User: A phenylalanine sits midway along a strand in the site I'm studying on an S49 family peptidase. How does my 76-residue minibinder meet it?

Target: MDKVRENDRYKAVVFEINSPGGSPYKSKEIGDKIEEMDKFTVASIGEVGASGAYWIASACDLVLAEKLSTVGSIGTLSVRPDFSELLKKIGIEMDVESKGRYKEFGMPFTEPTEEEKEVREKVLNNINNMFKEHVQDNRNIKDDGDVFEGKVYLGDEALEVGLIDEIGGREEAIEACKKEIGKEELTVFDFSEKIGKGPSIKDLFK

Starting binder: GETEYRILAIRDDDDDGELQAIEITARVDDDDGSIEVSMRSDGASEEDIAERIRKAREMATDPILQAVLQIALDLL

Backbone model:
């Protein structure tokens, strides 16, 4: 074991987050990886750290937000458009064939059955319970019944209910890392250039 | 607003007693759907920057970070 272990050189990571959320699957995957890091982790929430983004932030050792940050939205939703009544009114009949009892669930062309509603509700409940358990495992929440009902908090309110540890931003996150490592000086080098762009939507419509 | 993730990876180089950091910022431009990436390093050449990105990618366990670092490598 004489290799230089470059992972051992990295002692702390700041995750600066400005996001309304995203996929529960990806949020959980990222959160699990943060929890598995053998490093000090700090989340610094900017304007928004909600839903899946809060899932990620709450996996960190320390969670910071600004007074006017919006934080929380711990809940799940599923949106299914239902165009079946519109289609009936304009005289369109959809003839759908599928294999598998659940394959047609979620189609916007037919009314949802009671079985379909129950299946979707069970999936949402399972995801929501995983989110709630994740937050409870990582945080000391002073819950009065609203935190896990999708409520959005400003930073001051989030601090009061235990969703964040401190009011602060990037500077405070860096200071926490310095204290954890036990060093006073940090140099952040800036190459600051625009490295590239993906294809634009306009280019796709030639 | 806009969705932005920034990762500041802080390392201890032991030799000079000073902490250093690599910063990678990824965001999506809502107007045209493009992805913009910026990096912070110690002012090295493009080849030195690419090597730092490869090293950071090898150390990253986060799939989003890996994807951002790979995009940066593909553009350089």
């Amino acid at each position: 074991m004489d290799k230089v272990r470059e992972n051992d050189r990295y002692k702390a990571v700041v995750f600066e987050i400005n996001s309304p959320g995203g996929s529960p699957y990806k949020s959980k995957e990222i959160g699990d990886k943060i929890e598995e890091m053998d490093k000090f982790t700090v989340a610094s929430i900017g304007e928004v750290g909600a839903s899946g983004a809060y899932w990620i932030a709450s996996a960190c050792d320390l969670v910071l937000a600004e007074k006017l940050s919006t934080v929380g939205s711990i809940g799940t939703l599923s949106v299914r458009p239902d165009f079946s009544e519109l289609l009936k009114k304009i005289g369109i009949e959809m003839d759908v064939e599928s294999k598998g009892r659940y394959k047609e669930f979620g189609m916007p062309f037919t009314e949802p059955t009671e079985e379909e509603k129950e299946v979707r509700e069970k999936v949402l409940n399972n995801i929501n319970n995983m989110f709630k358990e994740h937050v409870q495992d990582n945080r000391n929440i002073k819950d009065d019944g609203d935190v896990f009902e999708g409520k959005v908090y400003l930073g001051d309110e989030a601090l009061e209910v235990g969703l964040i540890d401190e009011i602060g931003g990037r500077e405070e996150a860096i200071e926490a890392c310095k204290k954890e490592i036990g060093k006073e000086e940090l140099t952040v080098f800036d190459f600051s250039e625009k490295i590239g762009k993906g294809p634009s939507i306009k280019d796709l419509f030639k | 607003g806009e969705t932005e993730y920034r990762i500041l990876a802080i390392r201890d180089d032991d030799d000079d007693g000073e902490l250093q950091a690599i910063e990678i910022t990824a965001r999506v431009d809502d107007d045209d759907g493009s992805i913009e990436v910026s990096m912070r390093s110690d002012g090295a050449s493009e080849e030195d920057i690419a090597e730092r990105i490869r090293k950071a990618r090898e150390m990253a366990t986060d799939p989003i970070l890996q994807a951002v670092l790979q995009i940066a490598l593909d553009l350089l």

Reply: Every structure and binding outcome here is computed, with no measurement behind it. That residue, target Phe15, touches binder Ile7. The binder's first strand pairs through backbone hydrogen bonds with the target stretch from Lys11 to Asn18, and its second strand pairs with target Glu185 and Thr187. Each binder mutant is compared with the parent sequence, meaning the best design so far.

User: Is Glu4Asp worth synthesizing if I want tighter binding?

Reply: No, it is predicted to bind worse. The shorter acid on the first strand keeps its backbone bond to target Asn18. Elsewhere, backbone bonds form to target Gly196 and Gly198, but binder Leu8 and Arg40 lose their packing against target Val188 and Phe189, which may be the cost.

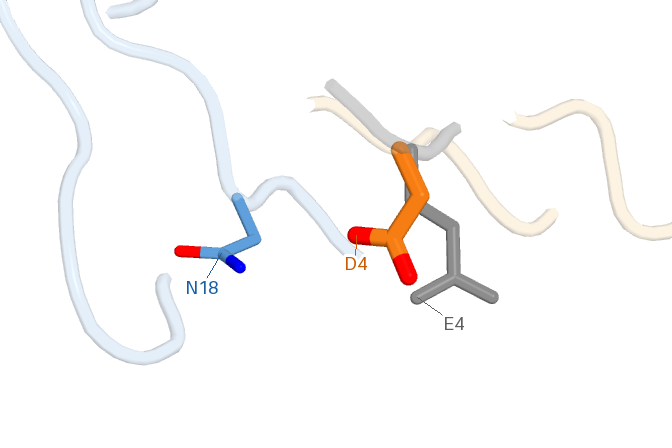
Glu4Asp beside target Asn18, with the old side chain gray, the new one orange and the target blue. These views use one predicted model apiece and draw its polar contacts as dashes; the description keeps to bonds found in a majority of the models.

User: Is Leu76Tyr likely to harm binding?

Reply: Yes, the predicted harm is severe. The binder's last residue has no stable target contact as leucine, and with tyrosine the complex cannot be placed reliably. The contacts don't explain why.

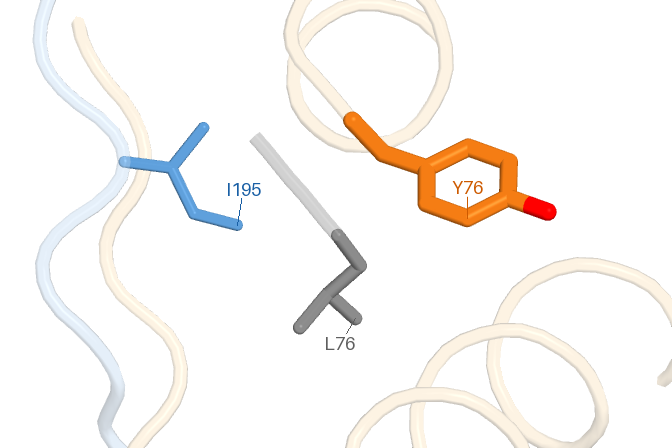
Leu76Tyr with target Ile195.

User: I'm worried Leu19Ala+Asp42Asn might wreck binding. Should I be?

Reply: No, modelled binding stays about the same. On the second strand, Ala19 gives up leucine's packing against target Lys178, Ile181 and Leu186 but keeps the backbone pairing. The binder's loop residue Asn42 meets target Phe189, and backbone bonds form to target Gly196 and Gly198, so gains may offset losses. Neither mutation is kept.

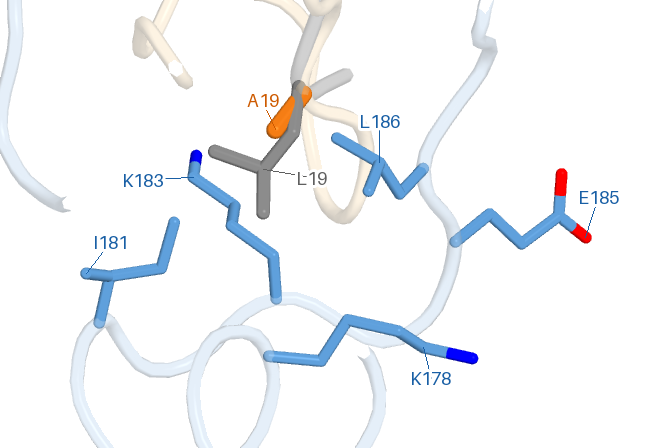
Leu19Ala with target Lys178, Ile181, Lys183, Glu185 and Leu186.

User: With Arg6Leu+Leu76Trp, does the binder become less sticky?

Reply: Yes, far less sticky in the prediction. Binder Arg6, on the first strand, forms a salt bridge with target Glu16 that leucine cannot make, and the mutant has no dependable bound arrangement. Yet an aromatic at binder position 76 is already damaging alone, so the salt bridge may not be to blame.

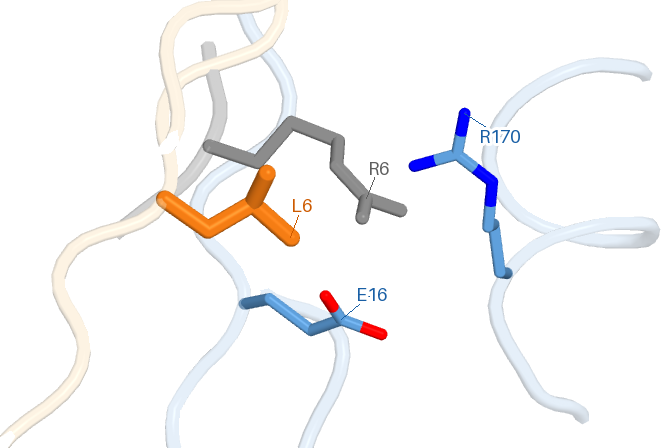
Arg6Leu with target Glu16 and Arg170.

User: If the parent sequence acquires Val68Leu, which way does binding move?

Reply: Upward, by prediction. Valine at this loop position makes no lasting contact, whereas the longer leucine reaches Ile30 on a target helix, plausibly burying more hydrophobic surface. Binder Ile35, Val37 and Met39 also gain backbone bonds to target Gly198, Gly196 and Glu193, although the glycine bonds appear in unimproved mutants too. Val68Leu joins the parent sequence.

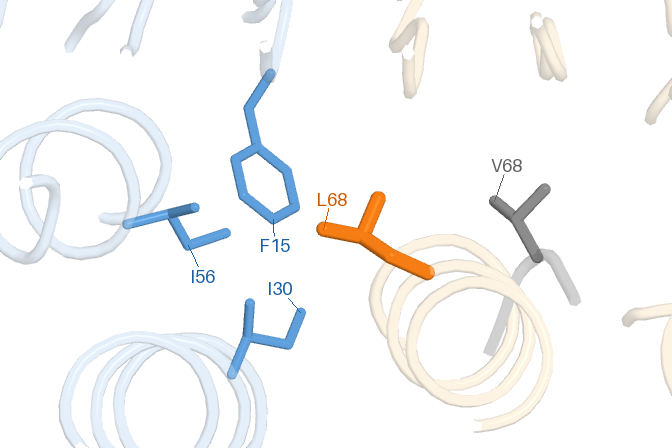
Val68Leu with target Phe15, Ile30 and Ile56, the old binder overlaid on the new pose.

User: How does Ala60Val change affinity?

Reply: It is expected to raise it. Alanine in this loop only grazes target Gly198, and valine grazes Pro199 as well, while binder Arg40 loses contact with target Phe191. Such small changes don't account for the gain. Ala60Val is carried forward.

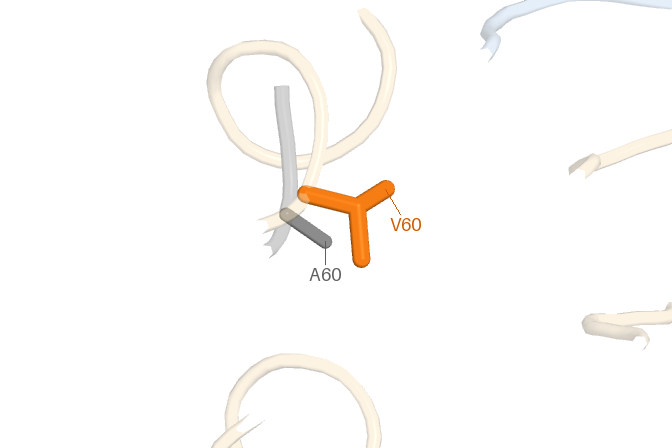
Ala60Val, with no target residue near enough to draw.

User: Is Ile7Tyr+Leu19Glu worth making for tighter binding?

Reply: No, it is predicted to bind far worse. In the parent sequence, Ile7 rests against target Phe15, and Leu19 against a patch including target Ile181 and Leu186. The mutant yields no credible complex. Tyrosine may crowd the first site, or glutamate may bury a charge in the second, but their effects can't be separated.

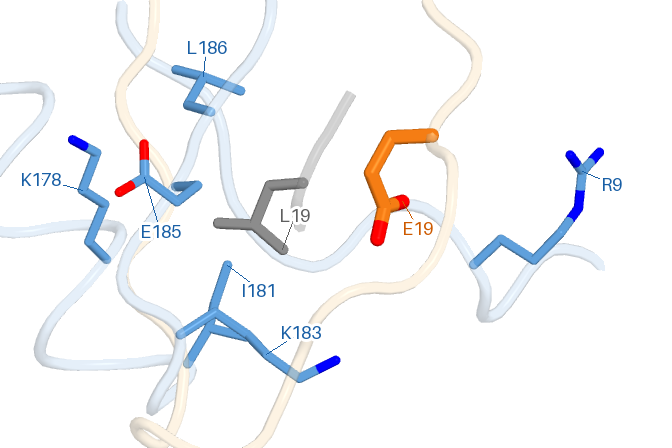
Leu19Glu, overlaid on the earlier pose, with target Arg9, Lys178, Ile181, Lys183, Glu185 and Leu186.

User: Is Arg52Glu likely to be harmful?

Reply: Yes, computed binding weakens. This loop arginine forms a salt bridge with target Glu193 and lies against target Ile195. Glutamate does neither and merely brushes target Tyr10. Binder Met39 and Ala56 also leave Ile195, and binder Asp32 loses its backbone bond to target Ile201, suggesting that the charge reversal loosens this whole target segment.

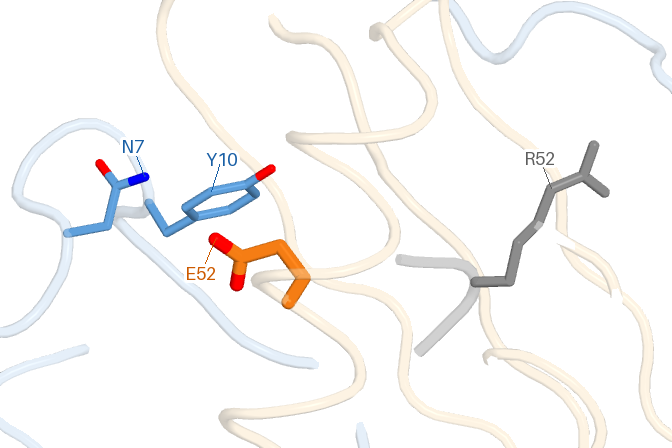
Arg52Glu with target Asn7 and Tyr10, the old binder overlaid on the new pose.

User: Should I worry about Arg40His+Ile64Leu?

Reply: Yes, binding is predicted to worsen sharply. Binder Arg40, on the third strand, touches target Ser192 and sits near the like-charged target Arg170. Binder Ile64, in a loop, nestles among target Gly22, Lys26, Ser27, Ile30 and Ile56. The mutant's placement is uncertain. Leucine's different branching might fit that pocket poorly, but the histidine could equally be responsible.

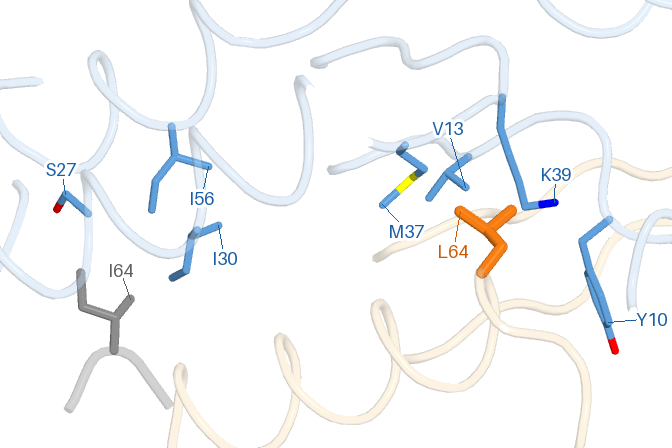
Ile64Leu, overlaid on the earlier pose, with target residues including Ser27, Ile30 and Ile56.

User: Does Met59Gln make the binder less sticky?

Reply: No, it is modelled as about equally sticky. Both side chains at this loop position only skim the target around Lys197 to Pro199, so a polar replacement probably has little to disturb. The parent sequence stays.

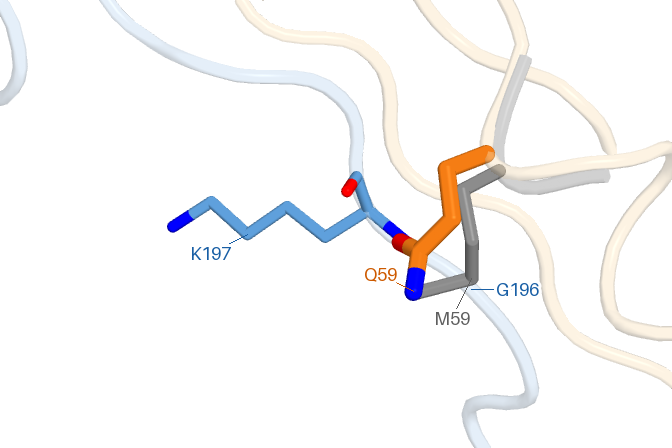
Met59Gln with target Gly196 and Lys197.

User: Suppose the parent sequence acquires Glu18Val+Leu65Ile. Where does binding go?

Reply: Upward, the prediction says. Both positions lie in binder loops. Val18 loses glutamate's hydrogen bond to target Thr187 but still rests against target Glu185, and removing an acid next to an acid may help. Binder residue 65 has no steady contact either way, although nearby Leu68 now reaches target Phe15. Neither mutation can take sole credit, and both are kept.

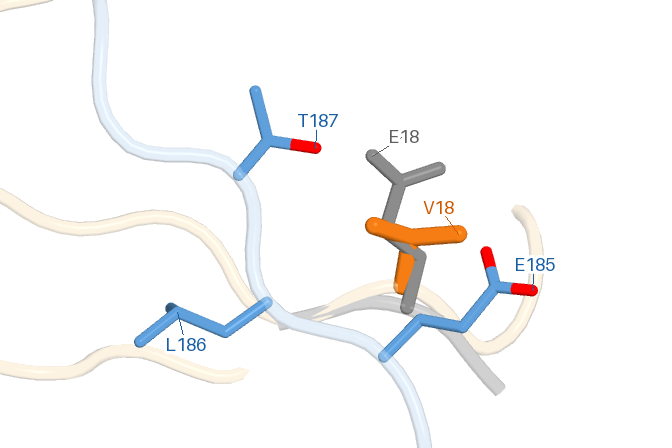
Glu18Val with target Glu185, Leu186 and Thr187.

User: What does Gly1Asp+Asp32Pro do to affinity?

Reply: It lowers the predicted affinity. The binder's first residue loses only a faint touch on target Glu47. Its loop residue Asp32 lies against target Ser200 and shares a backbone bond with target Ile201, whereas proline only grazes them. Proline restricts the backbone and lacks an amide hydrogen, making it the likelier cause, though it isn't tested alone.

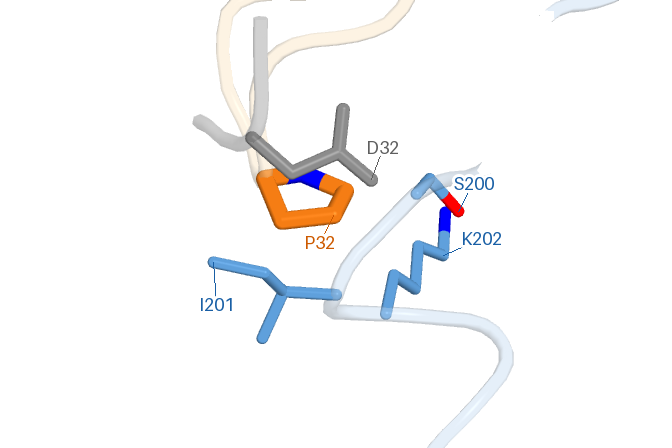
Asp32Pro with target Ser200, Ile201 and Lys202.

User: Is Glu36Ser+Ile64Val worth synthesizing for a tighter hold?

Reply: Probably not, as computed binding looks unchanged. On the third strand, Ser36 loses glutamate's packing against target Lys194. Binder Val64 keeps target Gly22, Lys26 and Ile30 but lets go of Ser27 and Ile56. Valine branches like isoleucine, which may preserve enough of the fit. Neither is adopted.

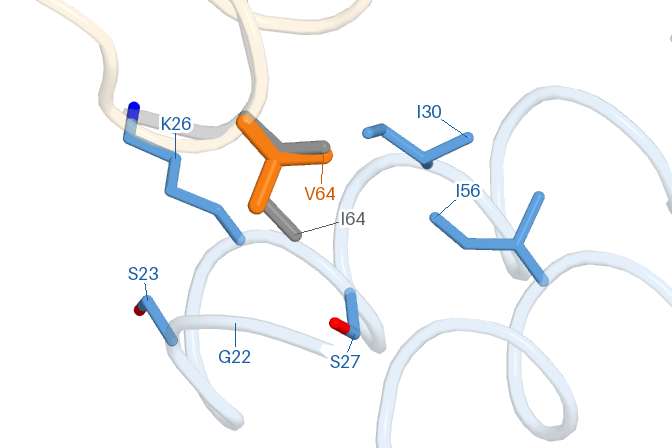
Ile64Val with target Gly22, Ser23, Lys26, Ser27, Ile30 and Ile56.

User: Is Asp42Ser likely to hurt?

Reply: No, it is expected to be neutral. This loop residue trades target Phe189 for Thr187, while binder Val18 and Gln20 also pick up Thr187 and binder Ala21 meets Phe189. The contacts seem simply to redistribute, and the parent sequence stands.

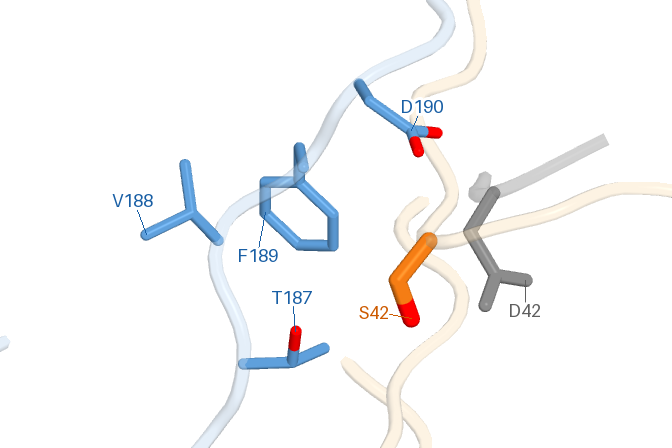
Asp42Ser with target Thr187, Val188, Phe189 and Asp190.

User: Could Ser38Thr wreck binding?

Reply: No, it seems to leave predicted binding alone. Serine on the third strand lightly touches target Ser192 through Ile195. Threonine, with its extra methyl, settles against target Glu193 and Lys194, but these charged neighbours probably offer little hydrophobic reward. It isn't retained.

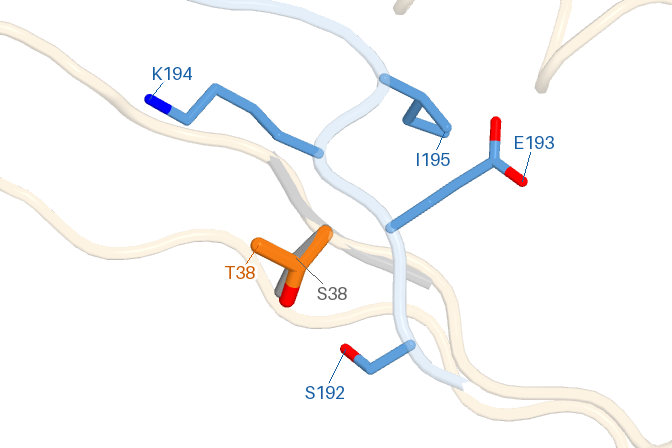
Ser38Thr with target Ser192, Glu193, Lys194 and Ile195.

User: With Ala21Lys+Leu75Tyr, is the binder less sticky?

Reply: Yes, much less, as modelled. On the second strand, Lys21 touches target Leu186 but loses alanine's backbone bond to target Thr187 and brings a positive charge near target Arg170. Near the binder's end, Tyr75 abandons leucine's patch of target Val13, Met37 and Lys39, only brushing Ile195 and Gly196. The binder shifts, and its Glu46 loses target Arg9 and Tyr10. Repulsion, bulk or both could be responsible, and neither mutation is kept.

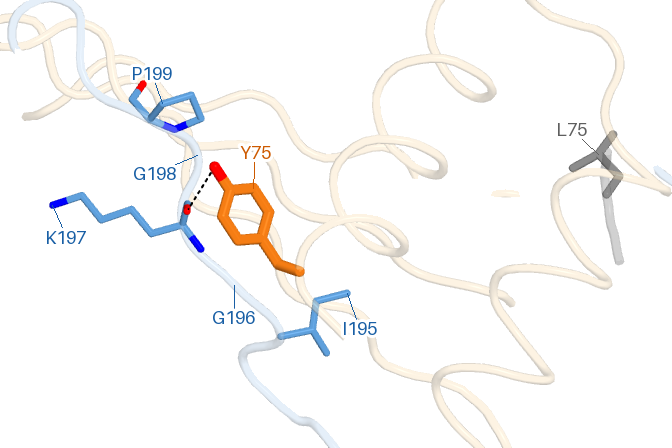
Leu75Tyr with target Ile195 through Pro199, the old binder overlaid on the new pose.

User: Which design comes out best?

Reply: The one carrying Glu18Val+Ala60Val+Leu65Ile+Val68Leu, which has a confidently modelled interface and is predicted to bind far better than the start.

Final binder: GETEYRILAIRDDDDDGVLQAIEITARVDDDDGSIEVSMRSDGASEEDIAERIRKAREMVTDPIIQALLQIALDLL

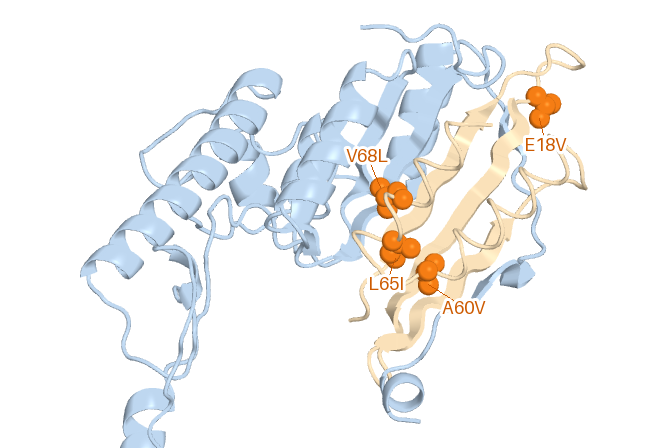
The whole final complex, with the target pale blue, the binder pale orange and the side chains that differ from the start as orange spheres.

User: So what does this target want from a binder?

Reply: The predictions favor backbone pairing along the binder's three strands, supported by aliphatic side chains. Binder Ile7 meets target Phe15, while binder Leu8, Ile10 and Leu19 cover target Val14, Ile174, Ile181 and Leu186. Binder Ile64, Leu68 and Ile71 gather around target Ile30, and binder Leu75 rests on target Val13 and Met37. Leucine at binder position 68 and valine at 60 each help alone, while Val18 and Ile65 are supported only as a pair.

They also favor binder Arg52 opposite target Glu193, and glutamate over aspartate at binder position 4. Binder positions 38, 42 and 59 accept the polar replacements tried, and smaller residues at 19, 36 and 64 are tolerated within double mutants.

The clearest things to avoid in the binder are an acid at 52 and a bulky aromatic at 76. With less certainty, because each comes with a second mutation, the predictions also disfavor leucine at 6 or 64, tyrosine at 7 or 75, glutamate at 19, lysine at 21, proline at 32 and histidine at 40.